Scientist: The target is a T9SS type A sorting domain-containing protein from unclassified Barnesiella.

Target sequence: MTTPIAELEVYGKDGTAIDEITVSRVLVAPNPVNQGQKMAVAADQAESIEIYSMQGALVKAERAEETITFVSTDDLTPGIYFMVVKGADYTETVKVIVK

Starting minibinder: DHRELREAFREYAESRSPESLRRLRRLLRRNGPRFRRIFRRFAEEMYPDLDFDFDSDEALNYILAADPQTVRVLFLALQ

Predicted starting complex, target first:
Amino acid sequence: MTTPIAELEVYGKDGTAIDEITVSRVLVAPNPVNQGQKMAVAADQAESIEIYSMQGALVKAERAEETITFVSTDDLTPGIYFMVVKGADYTETVKVIVK
Amino acid sequence: DHRELREAFREYAESRSPESLRRLRRLLRRNGPRFRRIFRRFAEEMYPDLDFDFDSDEALNYILAADPQTVRVLFLALQ
Repeated sequence: MTTPIAELEVYGKDGTAIDEITVSRVLVAPNPVNQGQKMAVAADQAESIEIYSMQGALVKAERAEETITFVSTDDLTPGIYFMVVKGADYTETVKVIVK
Repeated sequence: DHRELREAFREYAESRSPESLRRLRRLLRRNGPRFRRIFRRFAEEMYPDLDFDFDSDEALNYILAADPQTVRVLFLALQ
């Protein structure tokens, strides 16, 4: 009989919640978002924000602002979308839900 | 520095206590003009029908408490 023993030695940095926030380059709120409300997109030095439908069609594109960009959902039908945020050294995709 | 502000955001996100909110507010105001610009823009875009006094603690309390992700979004924007 063998019981696996998992020993997890965690060498966390001071301020572990900070590490969680720092790793995330892009945050979107609210998500889900009610159609007609805006999404607040916080992103580290982003250059562009693009929104694609589930079928892969580009349905919205905006230049990103330095720290926070507000994106309207007035022209997005309810559904699941993929927001692609690009900066100079990263691309991050966030699933967003318009209700 | 960023470390103290990160700790304050985490503490408030976890506890949601009045004490942690007061500490977070104090540290946010020390960021002065940058925080004021970002917070004002957020409030105007997300709450266009509300007439906020942006210098009041009540406005900050209301907006920071309204949505769980607001704290995280504002923290990232202040980076």

All structures and binding effects here are computed, not measured.

In the first trial, is the binder predicted to bind worse after Phe42Leu/Leu76Trp?

Colleague: Yes, far worse. In the starting design, our reference, binder Phe42 rests on target Ala40 and Phe70, and binder Leu76 on target Val26, Leu27 and Ala42. Afterward, no reliable binding arrangement emerges. Losing one ring or crowding in another could be responsible.

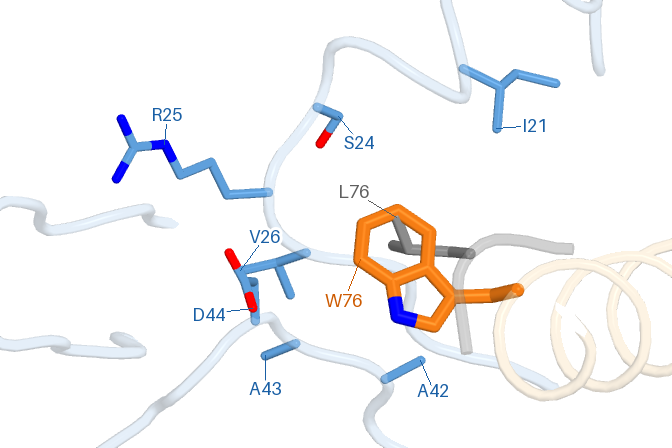
Leu76Trp near target residues including Val26 and Ala42, with the old side chain gray, the new one orange and the target's residues blue. The close-ups each come from a single predicted structure, whose polar contacts are dashed; a bond that most other predictions lack is treated as absent in the text.

Scientist: Does Glu7Ile make the binder less effective in the predictions?

Colleague: No, about equally effective. Neither side chain at this first-helix position holds a contact with the target, so the reference stands.

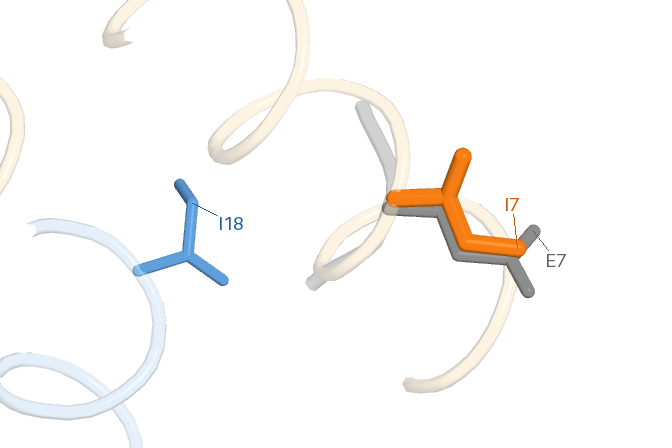
Glu7Ile, with target Ile18.

Scientist: Would Arg6Leu/Glu45Asp be worth keeping?

Colleague: No, predicted binding declines sharply, and the binder's placement becomes uncertain. Its Arg6 has no stable contact, but its Glu45 forms a salt bridge with target Lys38 and leans on target Phe70. The shorter aspartate may fall short of them, though the swaps aren't separated.

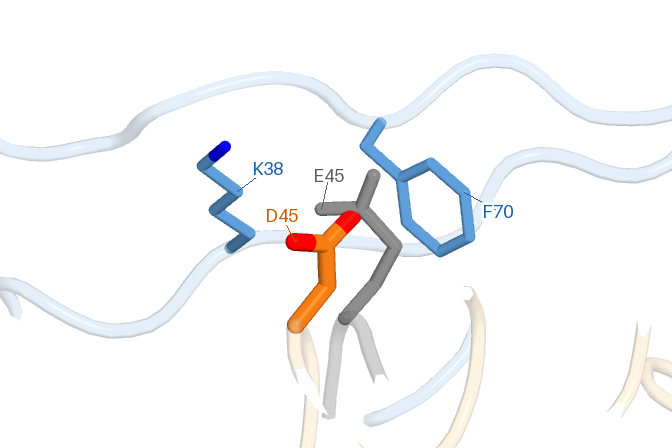
Glu45Asp, with target Lys38 and Phe70.

Scientist: What is the computed effect of Asp67Phe on affinity?

Colleague: Negative, so it is dropped. The binder's loop aspartate grazes target Ala29 and Pro30. Phenylalanine finds no lasting contact and the binder shifts, suggesting that a large hydrophobic ring suits this loop poorly.

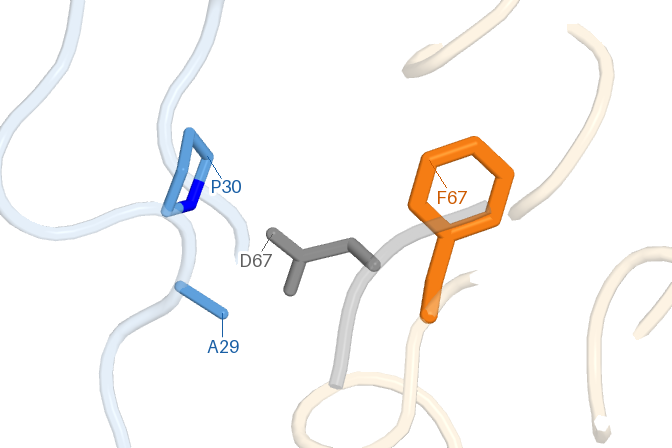
Asp67Phe, with target Ala29 and Pro30.

Scientist: Does Val73Ile improve complementarity?

Colleague: Yes, predicted binding improves, making this the reference. Valine, in the binder's fifth helix, touches target Leu27 and Ala29. Isoleucine also reaches Val28, Ala40, Ala42 and Ile68, so its extra carbon seems to fill this hydrophobic patch better. Binder Phe9, Gln69 and Arg72 also pick up target Ile18, Ala29 and Ile21, respectively.

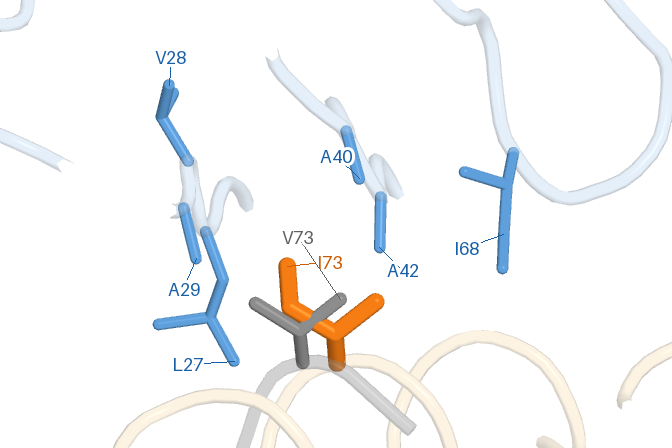
Val73Ile, with target Leu27, Val28, Ala29, Ala40, Ala42 and Ile68.

Scientist: Suppose I say Pro68Ala would impair recognition. True?

Colleague: True in the prediction, so proline stays. Neither residue steadily touches the target, yet binder Phe9 loses target Ile18 and binder Gln69 loses target Ala29. Proline's rigidity may help shape the loop leading into the fifth helix.

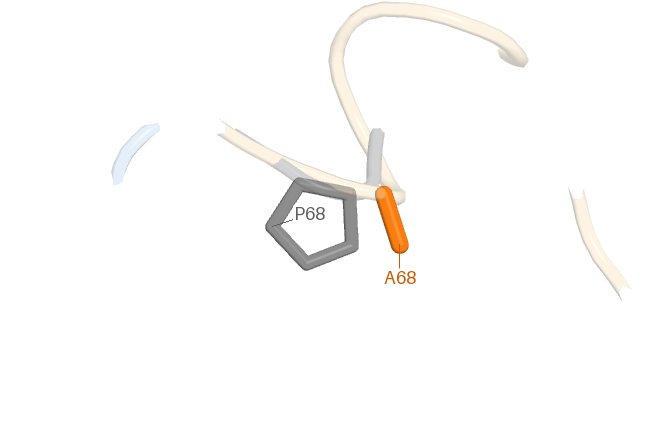
Pro68Ala, with the old binder overlaid on the new pose and no target residue close enough to draw.

Scientist: Is modelled binding worse after Ala59Asp/Tyr62Phe?

Colleague: No, better, and the pair joins the reference. Both fourth-helix positions lack stable target contacts before and after, but the binder repositions. Its Arg41 switches salt bridges from target Glu65 to Glu66, its Leu76 trades target Leu27 for Ala43 and Thr67, and its Phe9 leaves target Ile18. The effect looks indirect, and neither swap can be credited alone.

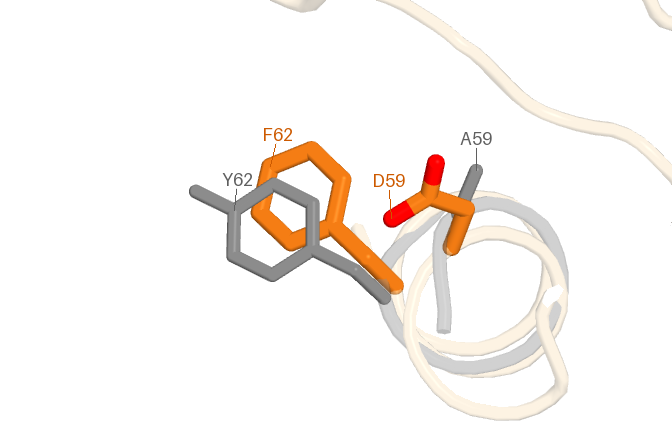
Ala59Asp/Tyr62Phe, with the old binder overlaid on the new pose and no target residue in range.

Scientist: Does Glu58Ala/Phe75Asn leave the binder less effective?

Colleague: No, it is predicted to be more effective, and becomes the reference. Binder Phe75 originally lay against target Ile21, but by now neither position makes a steady contact, and nor do the replacements. The contacts don't explain this gain.

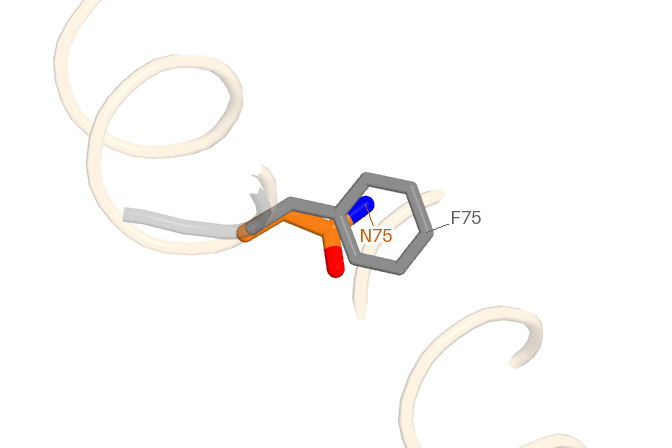
Phe75Asn, with no target residue near enough to draw.

Scientist: Would Phe42Leu alone be worth adopting?

Colleague: No, computed binding falls steeply. The ring on the binder's third helix covers target Ala40 and Phe70, and with leucine there is no dependable docked arrangement. Leucine is hydrophobic too, so the broad, flat ring probably matters. This swap could account for the first trial's result, leaving Leu76Trp unjudged.

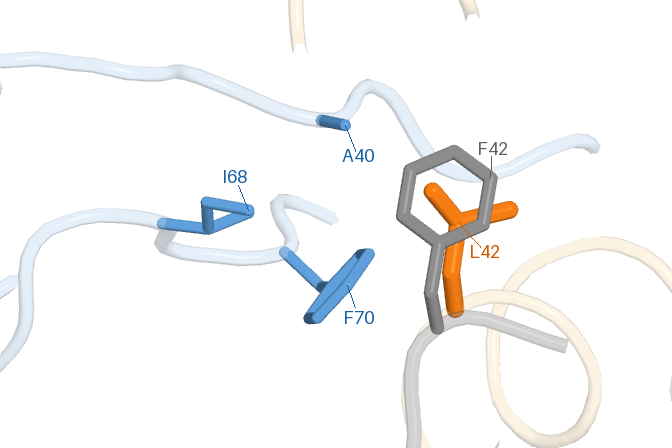
Phe42Leu, with target Ala40, Ile68 and Phe70.

Scientist: Is the expected effect of Arg41Lys on affinity positive, negative or null?

Colleague: Essentially null, so arginine stays. Lysine keeps the packing against target Phe70 but loses the salt bridge to target Glu66. That bridge apparently adds little.

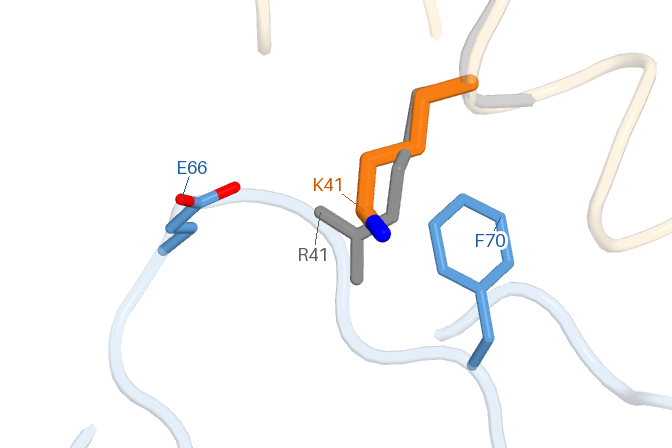
Arg41Lys, with target Glu66 and Phe70 and the old binder overlaid on the new pose.

Scientist: Does Ile73Thr give a better fit?

Colleague: No, predicted binding worsens, and the swap is discarded. Threonine keeps target Leu27 and Ala29 but misses Ala42 and Ile68. As the binder shifts, its Met46 loses target Met39 and Ala40, and its Asp67 loses target Ala29. Binder Gln69 gains a hydrogen bond to target Val28's backbone, and binder Leu76 gains target Val26 and Leu27, but these apparently can't offset a smaller, more polar residue in the hydrophobic patch.

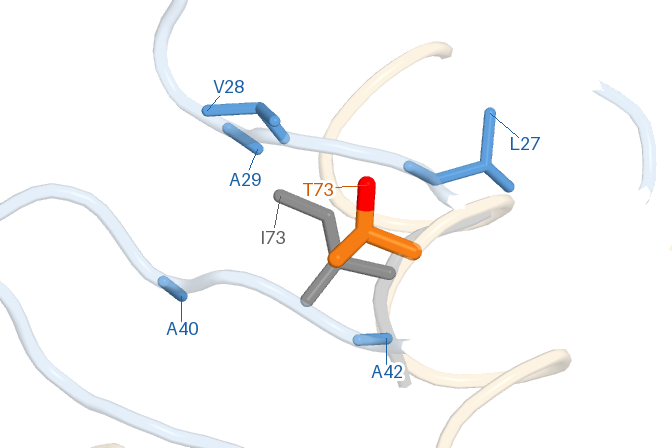
Ile73Thr, with target Leu27, Val28, Ala29, Ala40 and Ala42 and the old binder overlaid on the new pose.

Scientist: Is it true that Asp67Asn would impair recognition?

Colleague: True, and severely in the prediction, so aspartate stays. It now sits against target Ala29 and Pro30, which asparagine only brushes. The two are similar in size, so the charge may matter, perhaps for the loop's shape. The contacts alone don't explain so large a drop.

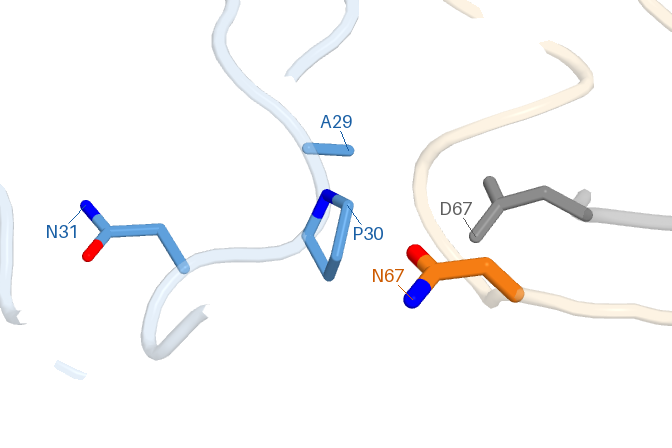
Asp67Asn, with target Ala29, Pro30 and Asn31.

Scientist: Is Phe42Tyr predicted to bind worse than the reference?

Colleague: No, about the same, and the reference is unchanged. Tyrosine covers target Ala40 and Phe70 as phenylalanine does, while binder Ile73 adds target Val28. Set beside leucine, this suggests the site needs an aromatic ring and tolerates a hydroxyl.

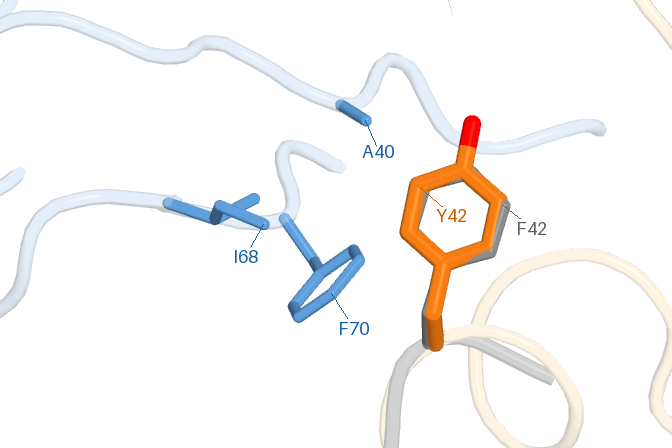
Phe42Tyr, with target Ala40, Ile68 and Phe70.

Scientist: Does going back with Ile73Val make the binder less effective?

Colleague: Yes, according to the predictions, so isoleucine remains. Valine touches target Leu27, Val28 and Ala29 but loses Ala42 and Ile68. Binder Met46 loses target Met39 and binder Asp67 loses target Ala29, while binder Arg41 and Leu76 return to target Glu65 and Leu27. Valine is nonpolar, so reach seems to count here.

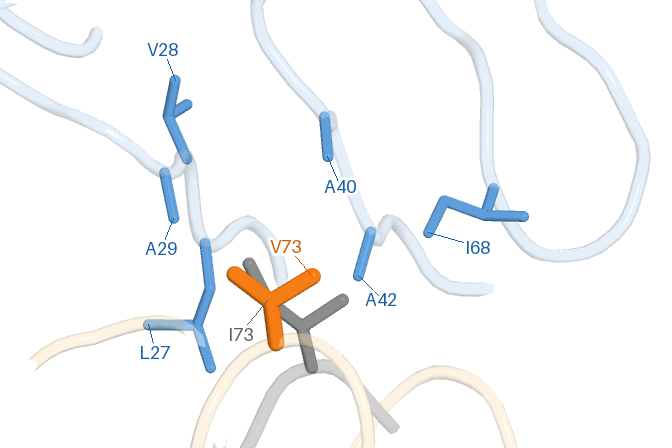
Ile73Val, with target Leu27, Val28, Ala29, Ala40, Ala42 and Ile68.

Scientist: Would Phe54Pro be worth keeping?

Colleague: Yes, modelled binding improves, giving a new reference. Neither residue has a persistent target contact. Proline might stiffen this binder loop, but the contacts offer no explanation.

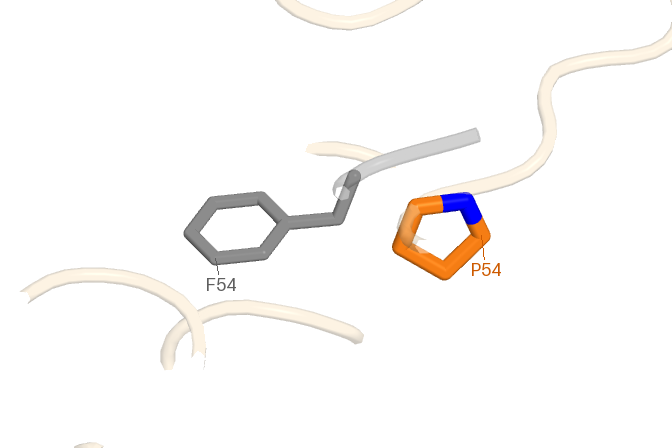
Phe54Pro, with no target residue close enough to draw.

Scientist: How is Glu19Arg expected to affect affinity?

Colleague: Hardly at all, so it isn't kept. Neither side chain on the binder's second helix engages the target steadily, which may be why reversing the charge matters little.

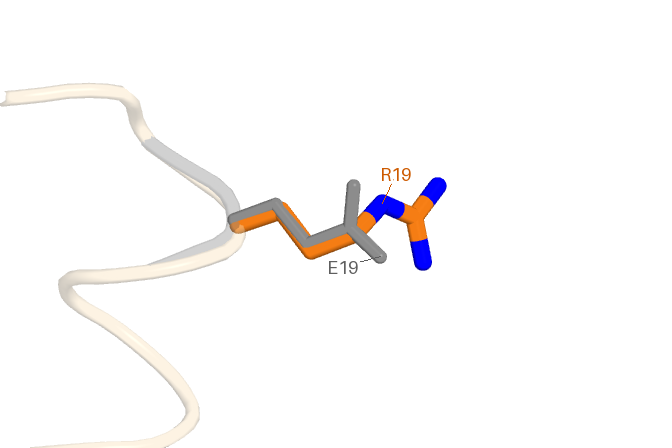
Glu19Arg, with the old binder overlaid on the new pose and no target residue in range.

Scientist: Which design comes out best overall?

Colleague: The one carrying Phe54Pro/Glu58Ala/Ala59Asp/Tyr62Phe/Val73Ile/Phe75Asn. It is predicted to bind far better than the start, with a confidently modelled interface.

Its sequence: DHRELREAFREYAESRSPESLRRLRRLLRRNGPRFRRIFRRFAEEMYPDLDFDPDSDADLNFILAADPQTVRILNLALQ

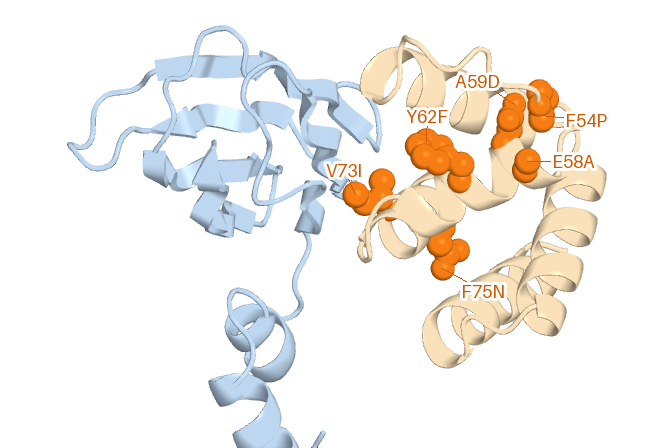
The final complex, with the target pale blue, the binder pale orange and side chains that differ from the start as orange spheres.

Scientist: So what does this target want from a binder?

Colleague: The predictions favor hydrophobic packing on its strands from two helices. On the binder's third helix, position 42 needs an aromatic ring over target Ala40 and Phe70, with Met46 packing alongside. Binder Glu45, paired with target Lys38, is best retained, though it is never changed alone. Position 41 accepts arginine or lysine.

On the fifth helix, they favor isoleucine at 73, spanning target Leu27, Ala29, Ala42 and Ile68. Binder Arg72, Leu76 and Ala77 extend that surface to target Ala43 and Thr67 and reinforce its contacts, though none is tested singly. The preceding loop does best with Asp67, against target Ala29 and Pro30, followed by Pro68. Positions away from the interface can help too, for less clear reasons.

The predictions argue against leucine at binder position 42, valine or threonine at 73, phenylalanine or asparagine at 67, and alanine at 68.